The target is a bacterial BON domain-containing protein.

Target sequence: MIRDTESNGIYQIRVGGHLGAQWADWFEGLTVTLEDNGDTLLTGSVKDQATLHGLIKKVRDLGMPLISVTRMKSNQE

Starting minibinder: SVEEIIAEAKENGGAFVGIIRDDDDIYILIYYENEEGNPVIVFVKDGEEIFEFPAKDEDQFYDLLLYFLENDEDFEEVLEEYLASQ

In silico complex, binder last:
Amino acid sequence: MIRDTESNGIYQIRVGGHLGAQWADWFEGLTVTLEDNGDTLLTGSVKDQATLHGLIKKVRDLGMPLISVTRMKSNQE
Amino acid sequence: SVEEIIAEAKENGGAFVGIIRDDDDIYILIYYENEEGNPVIVFVKDGEEIFEFPAKDEDQFYDLLLYFLENDEDFEEVLEEYLASQ
């Protein structure tokens, strides 16, 4: 079944500090970008709210400051 | 401006900022401690409507952030329901 709604979106989660490689499995399915300013940007599709809740909790459990969570509709032009 | 609010919160120590963008709407949720050391949550819709209220703790900020991520159409109702449930 092909998606026929725009409810799926790209999320960008920016956290303070560089994410250690040992934690990459916690954010499976997301692209991890380590920025020169010292932040980590986690980017990707999140399929439901329970998954999003888990991602936010993981950031919090790591003690990294949450800088932003952005929900974007990636298919819009 | 929203950028000024975020910068001020970061400079006052320990700010947490959630930014939710849906179509043309931008919702900002900010947690920081005021000059008295009391935590507050600020909710900003489209950089114009600002709602500020005392927070119990950091957990409340994350609970509210997740509420808005789930209910992106009626943020004022979501806020009212959340506050009533406290």

Every structure and outcome here comes from computation, with nothing measured at the bench.

Could the binder substitutions I20→M + D23→I + L65→E + E70→D weaken the interaction? Yes, the prediction is that they do. In the starting design, D23 forms a salt bridge with target K73, and L65 grazes target L66 and V69. The variant cannot be placed reliably. Removing a charge pair and putting an acid beside greasy residues are both plausible costs.

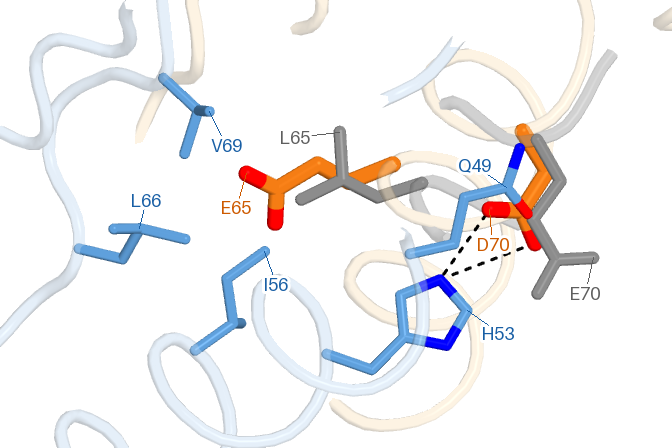
E70→D and L65→E, with old side chains gray, new ones orange, and target Q49, H53, I56, L66 and V69 blue. The close-ups each come from a single predicted structure, whose polar contacts are dashed; the discussion ignores those that don't recur across predictions.

If we introduce F16→V + Y62→M, should the binder improve? No, expect a decline. Binder F16 rests on target P65 and L66, while Y62 covers target I56, R60 and L66. With both rings gone, no dependable binding mode emerges, perhaps because too little surface is buried.

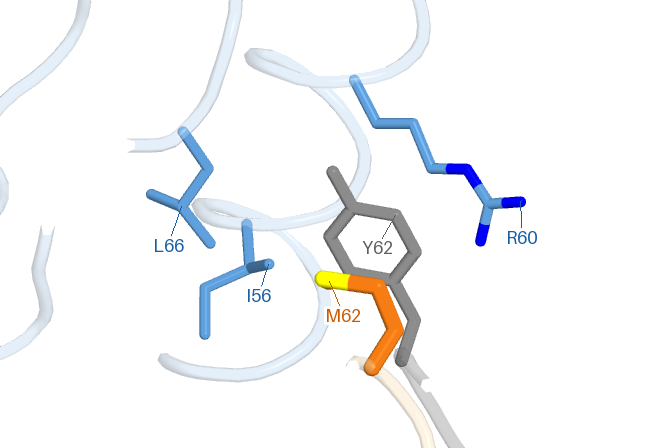
Y62→M beside target I56, R60 and L66.

Does Y62→F + L66→I + L69→Q + E70→M give the target a stronger partner? No, a weaker one is predicted. These positions on the binder's second helix meet target Q49, L52, H53, I56 and R60. The new placement is uncertain, though polar glutamine may be a poor replacement for the leucine against target L52.

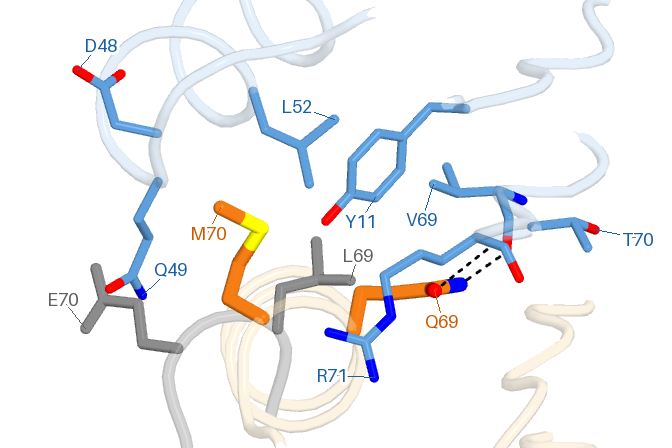
L69→Q and E70→M near target Q49, L52 and V69.

Should we worry that I19→L + Y62→F + L66→F might wreck binding? No, predicted binding stays about the same. Binder F62 still meets target I56 and R60, and F66 covers target H53 and I56 as leucine did. L19 trades packing on target S68 for a light touch on V69. The starting design remains the incumbent, our best so far.

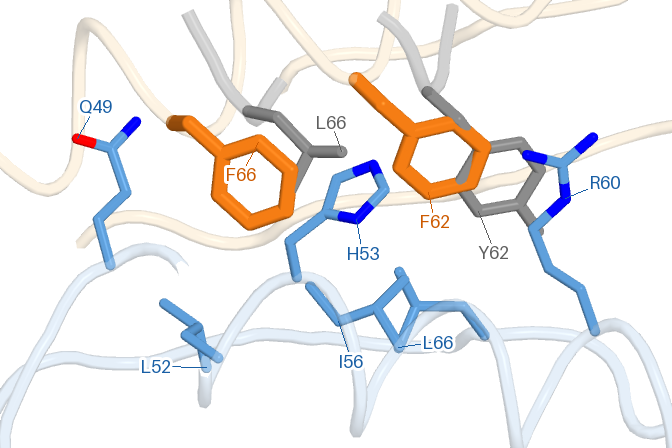
Y62→F and L66→F with target H53, I56 and R60.

Could L65→W + E70→K loosen the binder's hold? Yes, a weaker hold is expected. Binder E70 hydrogen-bonds to target H53, and lysine reverses its charge, while tryptophan may crowd the spot beside target L66 and V69. Without a reliable model of the complex, both explanations are guesses.

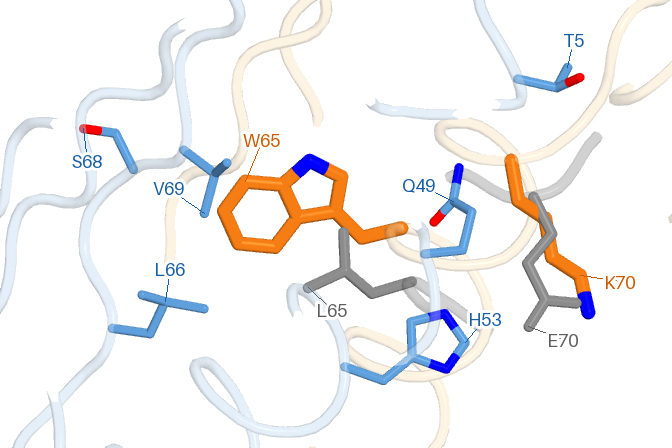
L65→W and E70→K near target Q49, H53, L66 and V69.

Should we expect a better binder from E3→I + D22→E + L66→F + E70→D? Yes, improvement is expected, and this becomes the incumbent. Binder F66 reaches target K57 as well as H53 and I56. The shorter D70 hydrogen-bonds to both target Q49 and H53, and the longer E22, in a loop, finds a salt bridge with target R71. Position 3 stays off the interface. The gains arrive together, so none earns sole credit.

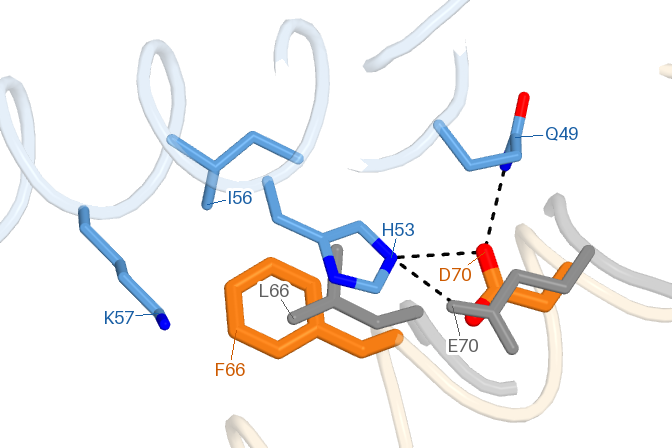
L66→F and E70→D against target Q49, H53, I56 and K57.

Would K10→Y + F16→A make a stronger partner than the incumbent? Yes, it is predicted to, and both substitutions carry forward. Y10 brings the binder's first helix onto target P65. F16 has no lasting contact in the incumbent, and its replacement only brushes target L66 and I67. Binder I20 also gains a backbone hydrogen bond with target V69, so trimming the ring may let the strands settle together.

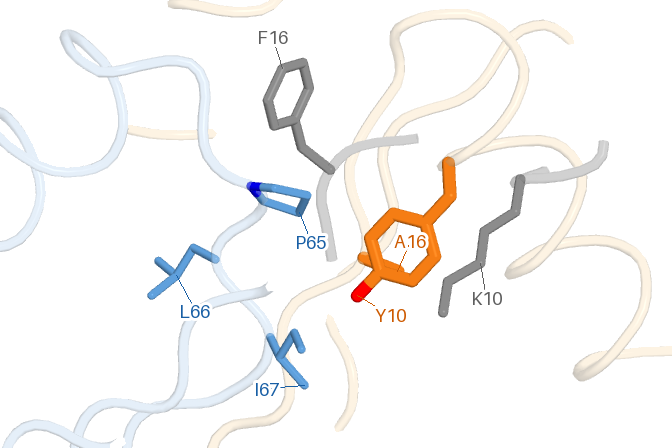
K10→Y and F16→A beside target P65, L66 and I67.

Is there reason to fear G18→A + Q60→G? Yes, binding is predicted to worsen sharply. G18, in the binder's first strand, pairs its backbone with target I67 and V69, while Q60 makes no regular contact. The variant has no trustworthy pose. The added methyl could interfere, or glycine could destabilize the second helix.

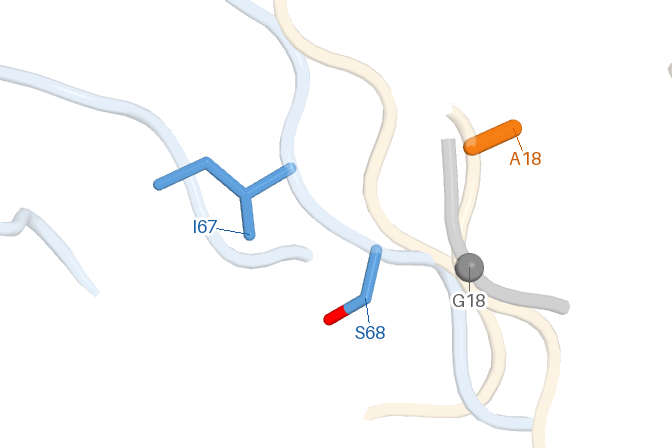
G18→A overlaid on the earlier design's pose, with target I67 and S68.

Could G18→A + Y31→W + N34→D + D72→E weaken the interaction? Yes, severely, according to the prediction. Besides changing G18 again, it lengthens the loop acid that pairs with target R71 and alters two second-strand residues that lack steady target contacts. The complex is too uncertain to explain the loss.

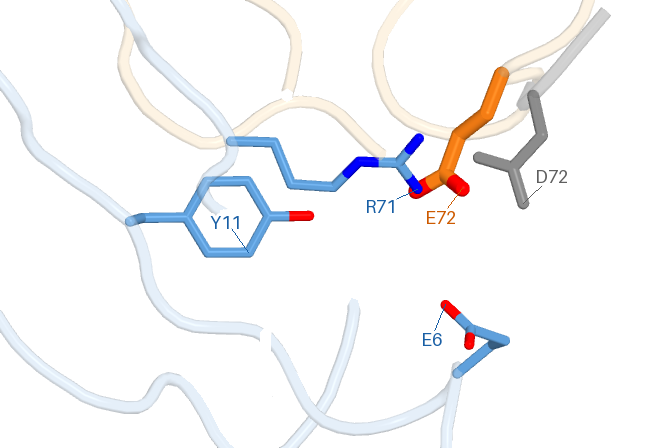
D72→E overlaid on the earlier design's pose, with target E6, Y11 and R71.

If we introduce V17→H + D59→F + Y62→H + F66→V, should the binder improve? No, expect a steep decline. Binder V17 lies against target L66, D59 pairs with target R60, and Y62 and F66 share target I56. No convincing arrangement survives, plausibly because both the salt bridge and much hydrophobic coverage are removed.

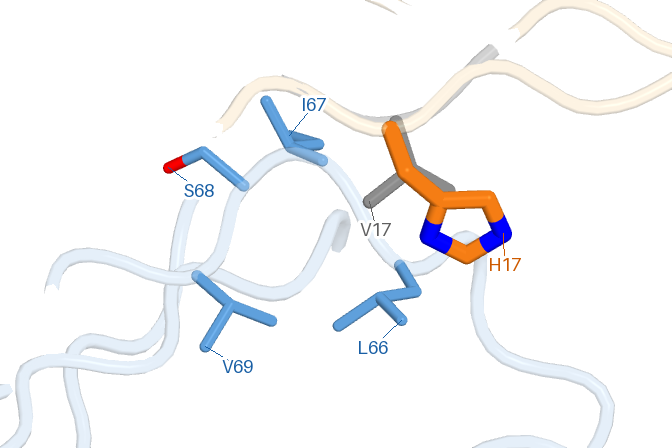
V17→H overlaid on the earlier design's pose, with target L66, I67, S68 and V69.

Does I19→L + Y62→W + L65→A give the target a stronger partner? No, a much weaker one is predicted. Tryptophan may be too bulky for Y62's place against target I56 and R60, and alanine may leave a gap where L65 skims target I56 and L66. The variant's placement is too doubtful to confirm either idea.

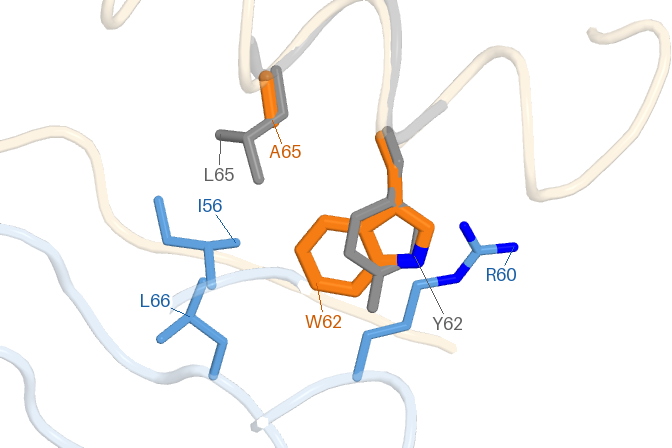
Y62→W and L65→A near target I56, R60 and L66.

Should we worry about I19→T + F66→Y? Yes, predicted binding falls a long way. Binder Y66 keeps target H53 and I56 but loses K57. T19 still grazes target V69, yet neighboring I20 loses its backbone bond to that residue and its packing on target T70. Added polarity may unsettle both the helix and the strand.

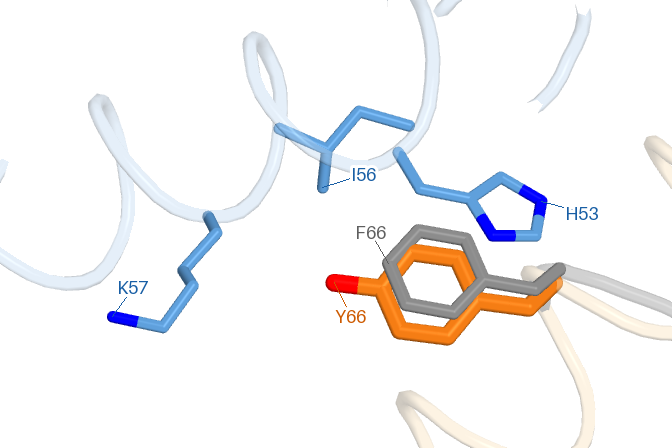
F66→Y beside target H53, I56 and K57.

Could I20→P + E22→K + E58→D + L69→V weaken the interaction? Yes, a large loss is expected. Proline has no backbone NH to donate, and I20's bonds to target V69 and R71 vanish. Binder K22 loses the loop's hold on target R71 through K73, position 69 leaves target L52, and the binder shifts. A new salt bridge from D58 to target R60 does not compensate.

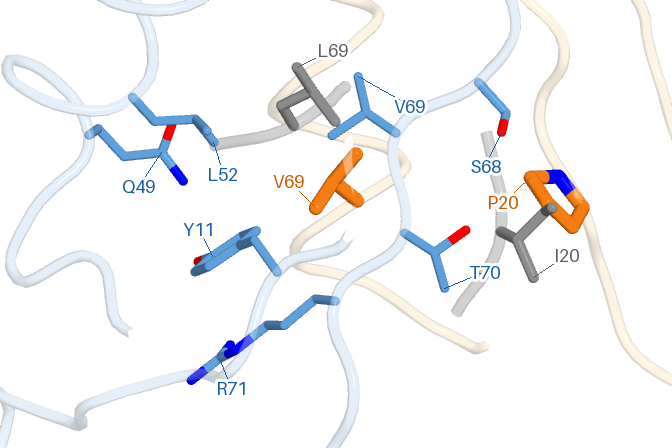
L69→V and I20→P near target L52, V69, T70 and R71.

Should we expect A7→K + G18→A + R21→D to improve the binder? Yes, improvement is predicted, giving a new incumbent. Binder K7, on the first helix, gains a salt bridge with target D39 and leans on I67. D21 removes a positive charge close to target R71, probably easing repulsion. A18 keeps glycine's backbone bonds and adds packing on target S68. G18→A also appears in two much poorer designs, so its companions evidently matter.

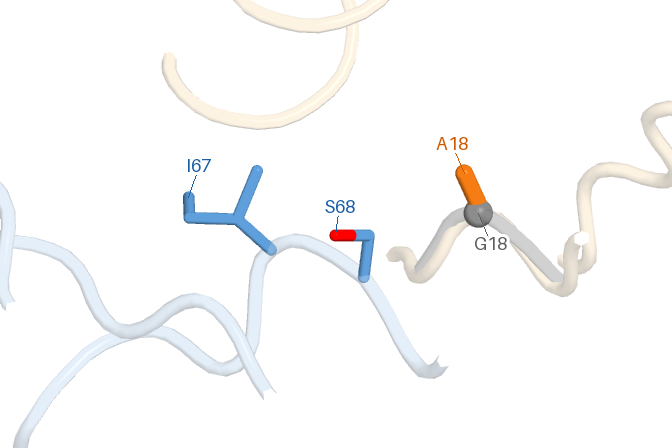
G18→A beside target I67 and S68.

Would Y10→F + D59→E + L69→Y + N71→L make a stronger partner? No, a far weaker one is expected. Without its hydroxyl, binder F10 loses the hydrogen bond to target L66's backbone. E59 misses target R60, and both L71 and E22 lose hydrogen bonds with target R71. New links from Y69 to target V69 and from E22 to target K73 do not offset this.

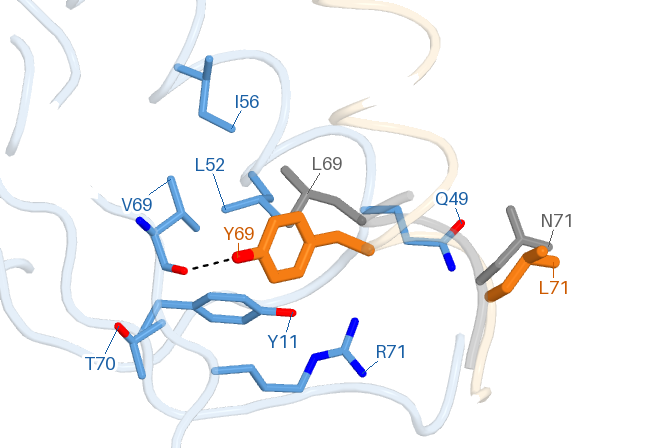
L69→Y and N71→L near target Q49, L52, V69 and R71.

Is there reason to fear D24→G + L65→M? No, the pair seems to leave predicted binding alone. Position 24 stays out of steady contact, while M65 keeps target I56 and adds target L66. The extra contact brings no clear benefit, so the incumbent stays.

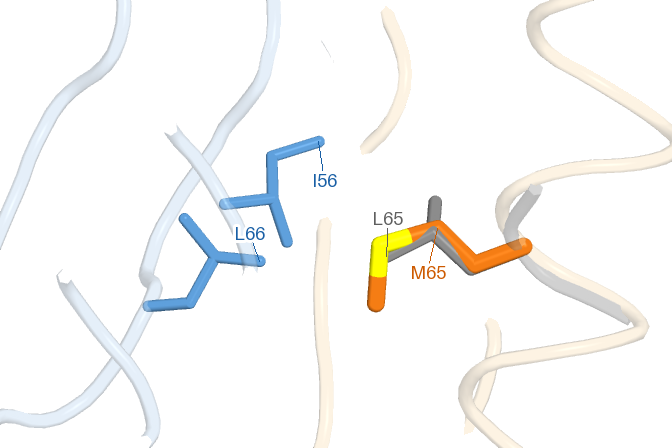
L65→M beside target I56 and L66.

The best design carries E3→I + A7→K + K10→Y + F16→A + G18→A + R21→D + D22→E + L66→F + E70→D. It is predicted to bind far better than the start, with a confidently modelled interface.

Final sequence: SVIEIIKEAYENGGAAVAIIDEDDDIYILIYYENEEGNPVIVFVKDGEEIFEFPAKDEDQFYDLLFYFLDNDEDFEEVLEEYLASQ

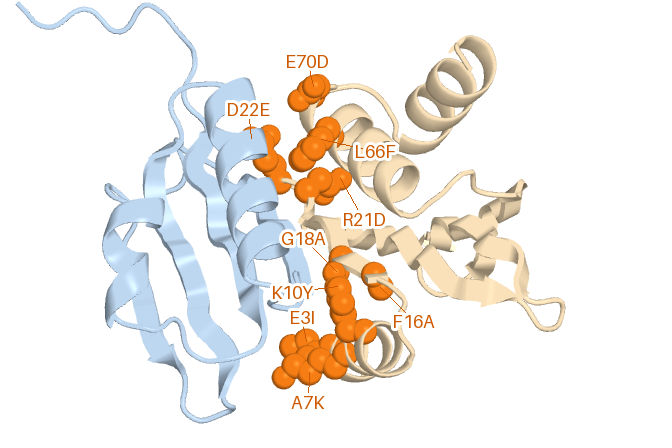
The final complex, with the target pale blue, the binder pale orange, and side chains that differ from the start as orange spheres.

The predictions favor a binder that pairs backbones with this target: binder A18, I20 and E22 run along target I67, V69 and R71. Nearby, they favor a small residue at 16, an acid at 21, a positive K7 facing target D39, and Y10, with its ring on target P65 and a hydrogen bond to target L66.

On the binder's second helix, they favor aromatic rings at 62 and 66 over target I56, a medium hydrophobic residue at 65, and L69 against target L52. Short acids flank this patch, with D59 meeting target R60 and D70 meeting target Q49 and H53.

The substitutions to avoid, each seen only in combination, include proline at 20, lysine at 22 or 70, tryptophan or nonaromatic methionine at 62, tyrosine at 66, and phenylalanine at 10.